# Side-chain changes in a minibinder against a DUF1801 domain-containing protein

Target, a DUF1801 domain-containing protein or one domain of it: MSDMRETLMSIVACEVMDAEATADAIIAALPDMVEPLQWDGPNCGIWDAGKRFHGDCAAYKIIWDLGRNETYTAYFGNKRLGVFDGLEAAKAAAQTHHTAAILSAFGVQGGEA

Starting binder, 75 residues: MSIKERMDEKMEEFKTFMRESGVSDSGILKKGIIFFTGFKMIVDFIAPENQEKLLMLLEIYALALKKEIERKKNQ

Computed backbone of the complex, before any changes:
């Protein structure tokens, strides 16, 4: 941490990076620093996450559809994020959406598809 | 001090630096206020082990703005 701080402070002090480049670099680093969603479940084939961040009605759900295609469908509130062949893929999609939603507070959109 | 109070302290330090510089550039001030405010907005979403890193990144951005102010002062 101190070595990284000194290196970045030196780069800025030598004017290698202007304020816009510095902001872009900081925003690019933020996704890795966001607290990962903590999943609660399964409860009858349903996992929940993100209520602490988004409220009870707009949190993430993953629903396992054993009776159809044995797939996992991820939701943010009522919005379907996608249908996935694995639980971890569904969790990753929710995490990506969560990170993008948080970064939008800076007026910057993460690379959402 | 809480991390949000430390961020407020850094914002006030930046405002004081700009005031004492004599540079009157509303664009630089806006950049600072927006970025400091954004950091405060997201800190609750940042993993606890990364909150010191977040403050470090704020200090680095403040330095970048101070360098921009110094360039304007010397023009």
């Amino acid at each position: 941490m101190s070595d990284m701080r000194e290196t970045l402070m030196s780069i800025v002090a030598c004017e290698v990076m202007d304020a816009e480049a510095t902001a872009d670099a900081i925003i690019a680093a933020l996704p890795d620093m966001v607290e990962p969603l903590q999943w609660d479940g399964p409860n009858c084939g349903i996992w929940d996450a993100g209520k602490r961040f988004h409220g009870d009605c707009a949190a993430y759900k993953i629903i396992w559809d054993l009776g159809r295609n044995e797939t996992y469908t991820a939701y943010f509130g009522n919005k379907r994020l996608g249908v996935f062949d694995g639980l971890e893929a569904a969790k990753a999609a929710a995490q990506t959406h969560h990170t993008a939603a948080i970064l939008s507070a800076f007026g910057v959109q993460g690379g959402e598809a | 001090m809480s991390i949000k109070e430390r961020m407020d302290e850094k914002m006030e330090e930046f405002k004081t630096f700009m005031r004492e510089s004599g540079v009157s550039d509303s664009g630089i001030l806006k950049k600072g206020i927006i970025f400091f405010t954004g950091f405060k907005m997201i800190v609750d979403f940042i993993a606890p082990e990364n909150q010191e890193k977040l403050l470090m990144l704020l200090e680095i951005y403040a330095l970048a703005l101070k360098k921009e102010i110094e360039r304007k002062k010397n023009q």

The site is mostly helical and hydrophobic. Binder helix 2 lies against target Ile26, Ile102 and Phe106, the following loop makes backbone hydrogen bonds with target Met33 and Glu35, and helix 3 covers the target's N-terminal region, including Leu8, Val12 and Ala19. All structures and effects on binding here are computed, not measured.

Each variant is built on and compared with the baseline, the best design up to that point. Changes are always to the binder.

## Phe35→Met

When Phe35→Met is introduced into the baseline, predicted binding holds steady. In helix 2, the ring rests against target Ala23, Ile26 and Phe106. Methionine gives up only Ile26, which suggests that a long, flexible hydrophobic chain can stand in for the ring. The baseline keeps Phe35.

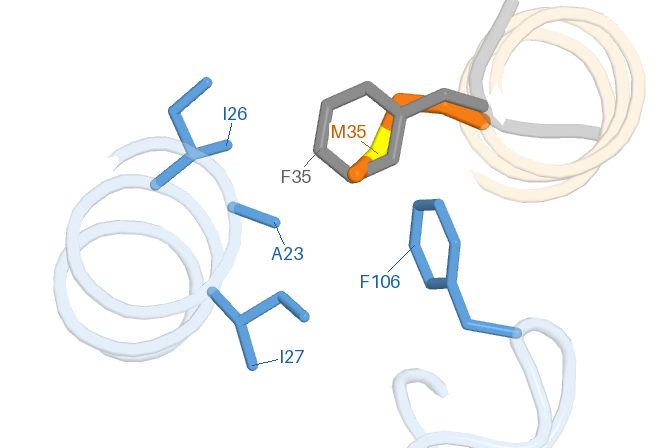
Phe35→Met beside target Ala23, Ile26, Ile27 and Phe106, with the old side chain gray, the new one orange and target residues blue. Each close-up shows one of several predicted models, with close polar atoms joined by dashes; some don't hold up in repeat predictions, and the text doesn't count them.

## Glu52→His + Ala64→Glu

Carrying Glu52→His + Ala64→Glu, the binder is impaired in predicted binding, and the pair is dropped. Binder Glu52 has no stable target contact, whereas Ala64 sits against target Ala19 and Thr22. A larger, charged side chain may not fit there, but the variant cannot be placed reliably on the target, and neither change is tested alone.

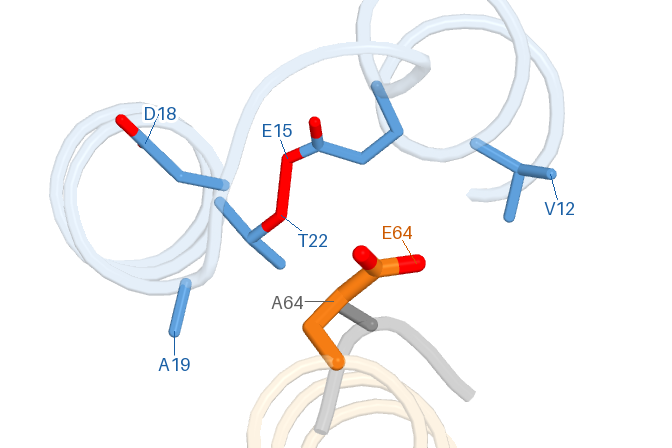
Ala64→Glu with target Val12, Glu15, Asp18, Ala19 and Thr22.

## Met56→Gln + Leu57→Trp

The Met56→Gln + Leu57→Trp variant loses predicted affinity and is set aside. Binder Met56 lies against target Met1, Met4 and Arg5, while glutamine only grazes target Ser2. At position 57, tryptophan keeps target Ile26 but trades Met33 for Ala25. Lost hydrophobic contact, added bulk or both could be responsible.

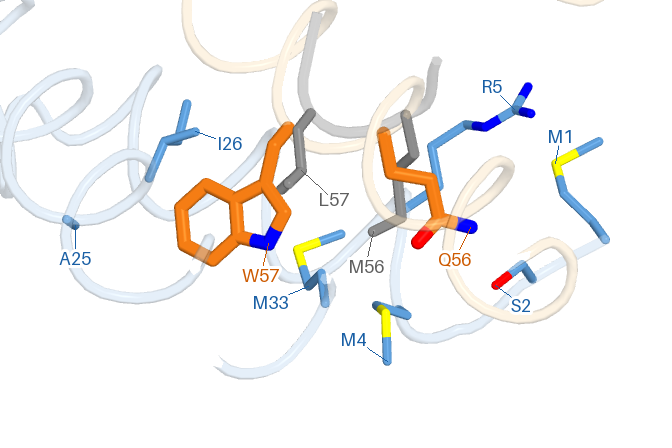
Met56→Gln + Leu57→Trp among target Met1, Ser2, Met4, Arg5, Ala25, Ile26 and Met33.

## Leu63→Phe

With Leu63→Phe in the baseline, modelled binding stays about level. Either side chain reaches from helix 3 to target Met9, Val12 and Ala13, so the ring appears to add little. Nearby, binder Leu65 gains a contact while Lys67 and Arg71 lose theirs. Leu63 stays.

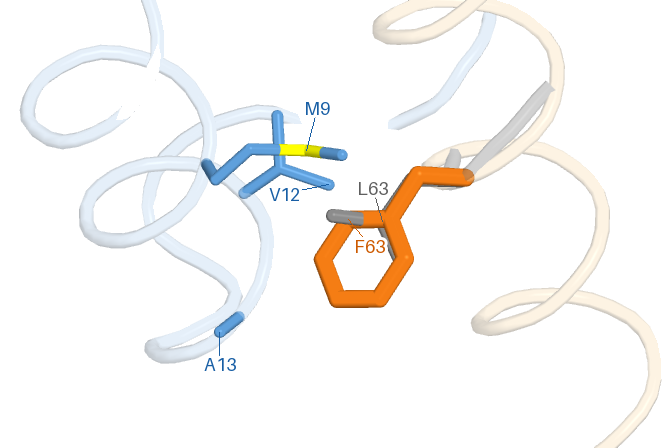
Leu63→Phe against target Met9, Val12 and Ala13.

## Phe39→Val + Ile60→Trp

Carrying Phe39→Val + Ile60→Trp, the binder is essentially unchanged in predicted binding. The smaller valine keeps target Phe106 but loses Ile26, and tryptophan meets target Val12 and Ala13 in place of Leu8 and Met9. A salt bridge forms between binder Lys31 and target Glu20 as one between binder Glu59 and target Arg5 breaks. Gains and losses may cancel, and neither change is kept.

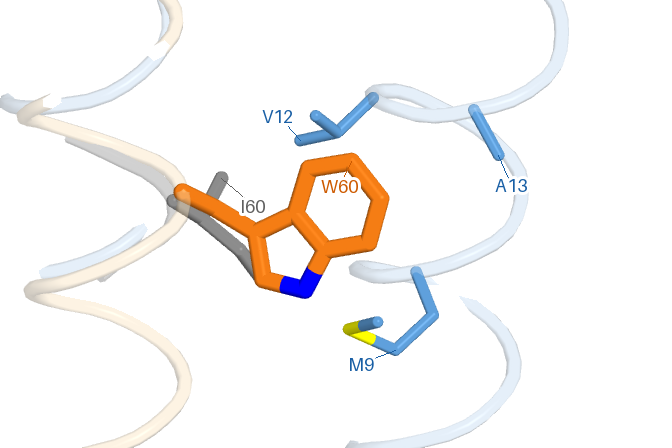
Ile60→Trp near target Met9, Val12 and Ala13, with the old binder laid onto the new pose.

## Phe35→Met + Leu54→Phe

The Phe35→Met + Leu54→Phe variant keeps its predicted affinity. Methionine again loses target Ile26, while phenylalanine in helix 3 adds target Leu30 to the existing Met33 contact. Both positions remain hydrophobic, which may explain the tolerance. The baseline stands.

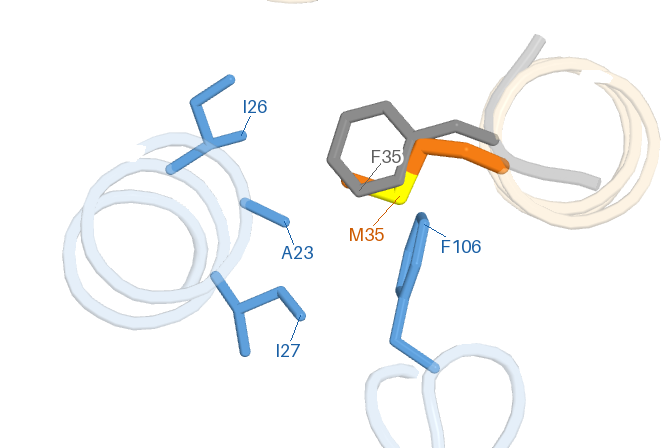
Phe35→Met with target Ala23, Ile26, Ile27 and Phe106.

## Phe45→Glu + Glu68→Gln

When Phe45→Glu + Glu68→Gln enters the baseline, predicted binding improves, and both changes are carried forward. At the end of helix 2, Glu45 preserves phenylalanine's backbone hydrogen bond with target Glu35 and its contacts with target Phe53 and Ile102. It also reaches target His98 and forms a salt bridge with target Arg52, to which binder Asp44 now makes a backbone hydrogen bond. Glutamate plausibly suits this spot because its methylene groups can pack while its tip pairs with the positive charge.

Binder Gln68 hydrogen-bonds to the backbone of target Ala19, which Glu68 only brushes, and binder Lys31 pairs with target Glu20. The gain cannot be assigned to either change alone.

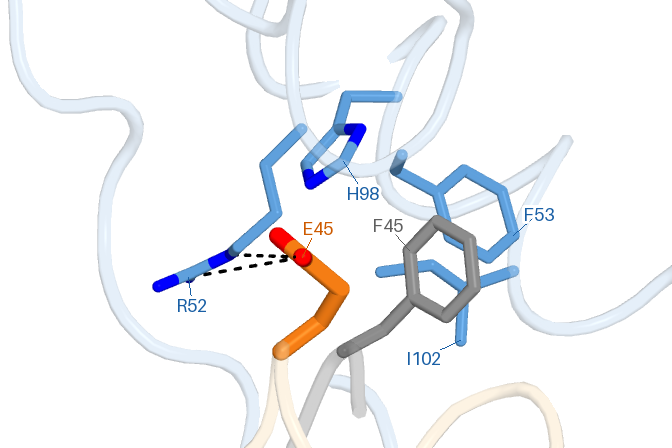
Phe45→Glu among target Arg52, Phe53, His98 and Ile102.

## Phe35→Leu + Met41→Asn

Carrying Phe35→Leu + Met41→Asn, the binder is severely impaired in modelled binding, and the pair is dropped. Leucine retains target Ala23 and Ile27 but loses Ile26 and Phe106. Asparagine gives up methionine's contact with target Ala105 and scarcely reaches Phe53. Helix 2 probably loses too much hydrophobic contact, though each change's share is unknown.

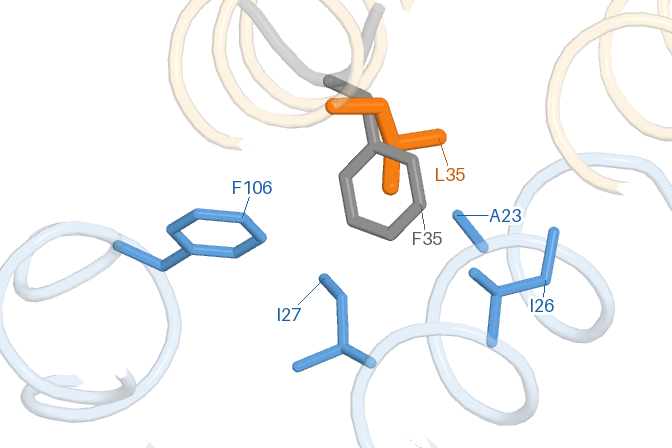
Phe35→Leu beside target Ala23, Ile26, Ile27 and Phe106.

## Lys31→His + Glu45→Trp

The Lys31→His + Glu45→Trp variant suffers a large loss of predicted affinity and is not kept. His31 loses the salt bridge to target Glu20, and Trp45 the one to target Arg52, which also parts from binder Asp44. Tryptophan does add target His54 and Ala101, but the extra packing apparently cannot replace the lost polar interactions.

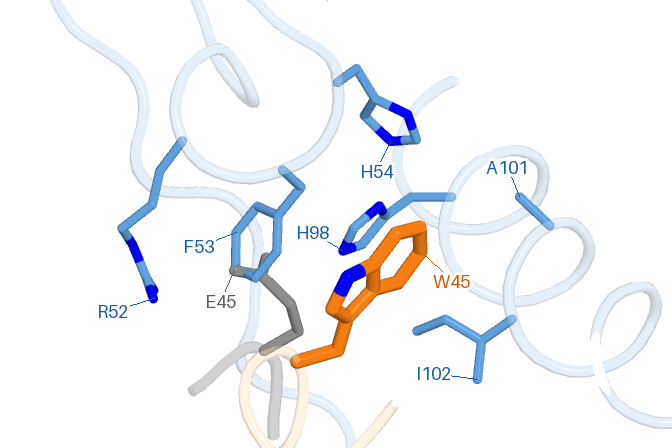
Glu45→Trp among target Arg52, Phe53, His54, His98, Ala101 and Ile102.

## Ile42→Thr

When Ile42→Thr is introduced, computed binding improves, and this variant becomes the baseline. In helix 2, threonine touches the same target residues as isoleucine: Phe53, Ile102 and Phe106. Binder Gln68 meanwhile loses its hydrogen bond. A smaller β-branched side chain may fit more easily, but the contacts do not explain the gain.

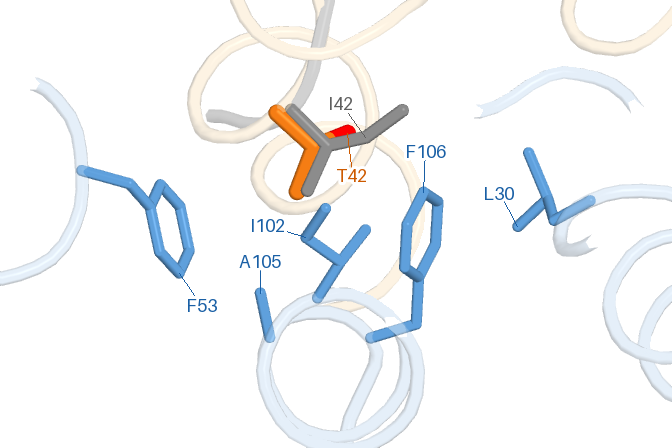
Ile42→Thr with target Leu30, Phe53, Ile102, Ala105 and Phe106.

## Lys67→Tyr

With Lys67→Tyr, the binder is predicted to bind more weakly than the baseline, so lysine stays. Both residues sit at the interface's edge, lysine grazing target Glu15 and tyrosine target Met17. Removing a positive charge near that glutamate may matter, as may the packing lost by binder Phe39, Ile46 and Leu57.

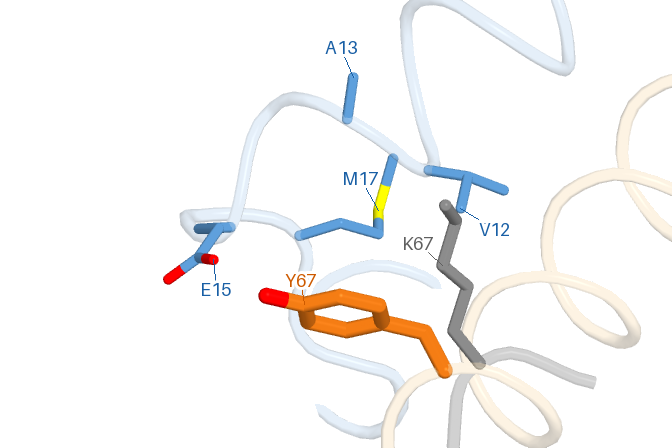
Lys67→Tyr near target Val12, Ala13, Glu15 and Met17.

## Gly38→Ala

The Gly38→Ala variant loses modelled affinity. Glycine in helix 2 only skims target Ala105 and Phe106, whereas alanine presses against both. Although alanine generally stabilizes helices, its methyl group may hold this one away from the target. Gly38 stays.

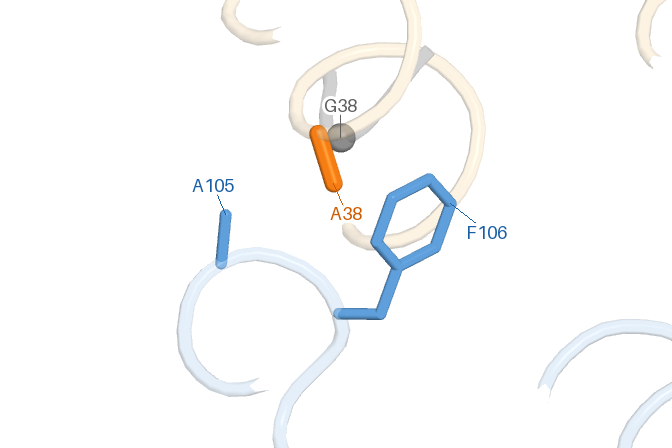
Gly38→Ala opposite target Ala105 and Phe106.

## Ala47→Tyr

When Ala47→Tyr is placed in the binder's loop, predicted binding declines. Tyrosine keeps the backbone bond to target Met33 and spreads from target Glu35 onto Met33, Val34 and Pro36. However, binder Asn50 loses its hydrogen bond to the target Met33 backbone, suggesting that the bulk disturbs the loop's fit. Ala47 is retained.

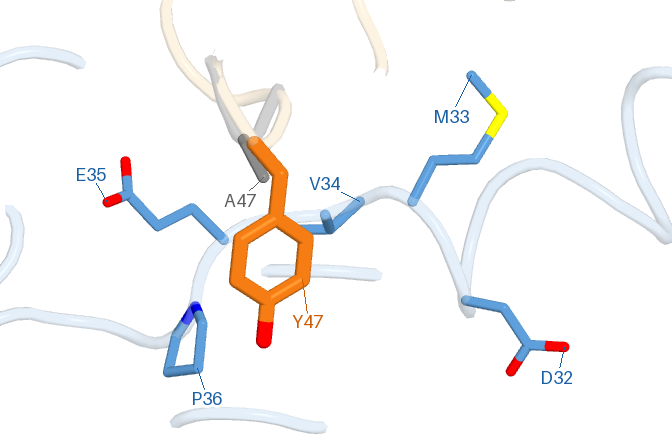
Ala47→Tyr along target Asp32, Met33, Val34, Glu35 and Pro36.

## Lys53→Glu

Carrying Lys53→Glu, the binder is about unchanged in computed binding. Lysine in helix 3 brushes target Met33, and glutamate rests on target Met1 and Met33. Neither forms a salt bridge, so charge seems unimportant here. The change is not adopted.

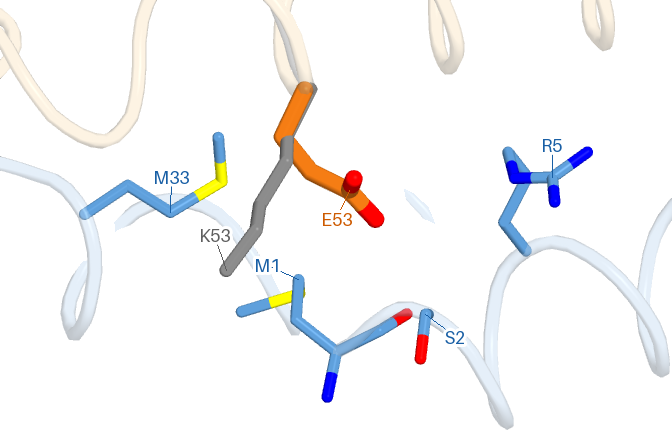
Lys53→Glu near target Met1, Ser2, Arg5 and Met33.

## Leu54→Phe

The Leu54→Phe variant keeps its predicted affinity. The ring extends beyond target Met33 to Leu30 and Phe106, while binder Ile46 loses target Val34. As in the earlier pairing, there appears to be room for phenylalanine but no net benefit. Leu54 stays.

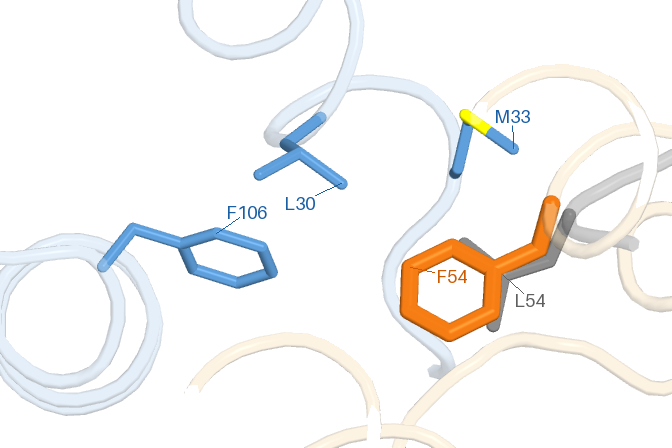
Leu54→Phe against target Leu30, Met33 and Phe106.

## Glu9→Lys + Lys67→Arg

When Glu9→Lys + Lys67→Arg is introduced, modelled binding declines, and the baseline stands. Position 9 in binder helix 1 has no stable target contact with either residue. Arg67 replaces a glancing contact with target Glu15 by a hydrogen bond to the target Val12 backbone. Packing shifts elsewhere, with both gains and losses, leaving the cause unclear.

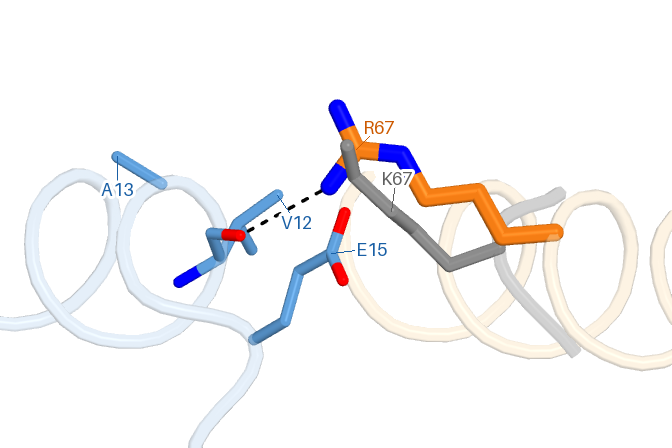
Lys67→Arg beside target Val12, Ala13 and Glu15.

## Gly32→Ala + Leu55→Phe

Carrying Gly32→Ala + Leu55→Phe, the binder is improved in predicted binding and becomes the baseline. Neither position has a lasting target contact before or after, so the interface offers no direct explanation. Alanine may steady helix 2, or phenylalanine in helix 3 may improve the binder's own packing, but the two are not tested separately.

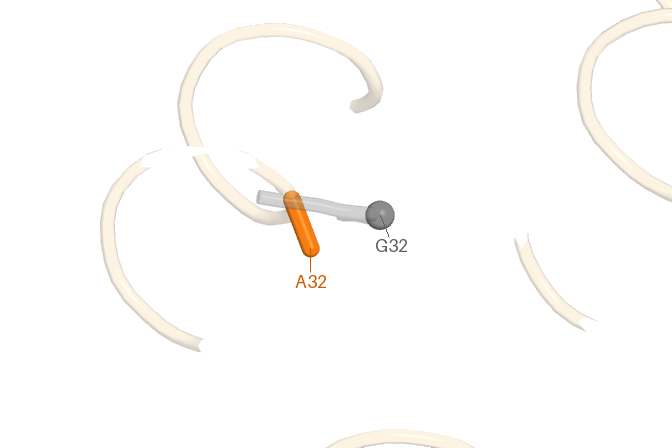
Gly32→Ala, with no target residue close enough to be drawn.

## Ile46→Leu

The Ile46→Leu variant retains its computed affinity. Both isomers lie on target Met33 and Val34, although neighboring binder Ala47 loses its packing against target Glu35. This loop position seems to accept either branching pattern, and Ile46 stays.

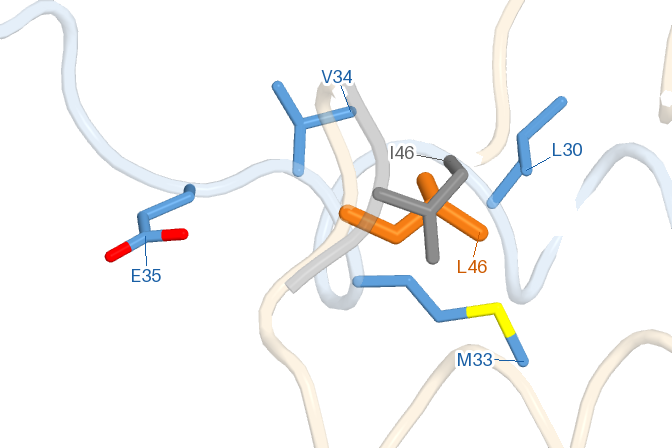
Ile46→Leu with target Leu30, Met33, Val34 and Glu35.

## The resulting design

The best design carries Gly32→Ala + Ile42→Thr + Phe45→Glu + Leu55→Phe + Glu68→Gln. Its predicted binding is far better than the starting binder's, and its interface is modelled with confidence.

Final sequence: MSIKERMDEKMEEFKTFMRESGVSDSGILKKAIIFFTGFKMTVDEIAPENQEKLFMLLEIYALALKKQIERKKNQ

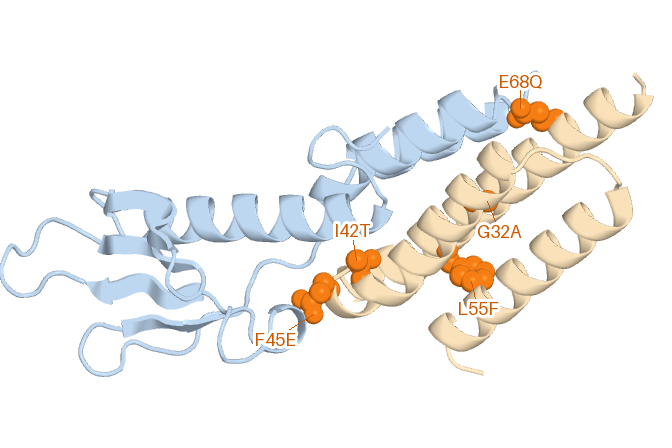
The whole final complex, target pale blue and binder pale orange, with side chains that differ from the start as orange spheres.

## What this target wants from a binder

The predictions favor a hydrophobic face in which binder Phe35, Phe39, Leu54, Leu57 and Tyr61 cover the target surface around Ala23, Ile26, Met33 and Phe106. Methionine is tolerated at binder position 35, leucine at 46 and phenylalanine at 54 and 63, without clear gain.

They favor compact residues where the chains approach closely: glycine at binder position 38, threonine over isoleucine at 42, and alanine over tyrosine at 47, where the loop and binder Asn50 hydrogen-bond to the target Met33 backbone. Glutamate at 45, paired with target Arg52, also looks favorable, as does Ala32 with Phe55 away from the interface, though this evidence comes only from paired changes.

The predictions argue against adding bulk at binder positions 38 and 47 for the sake of more contact, and against replacing Lys67 with tyrosine. With less certainty, because each comes with a second change, they disfavor leucine at 35, polar replacements for Met41 and Met56, tryptophan at 45 or 57, and glutamate at 64.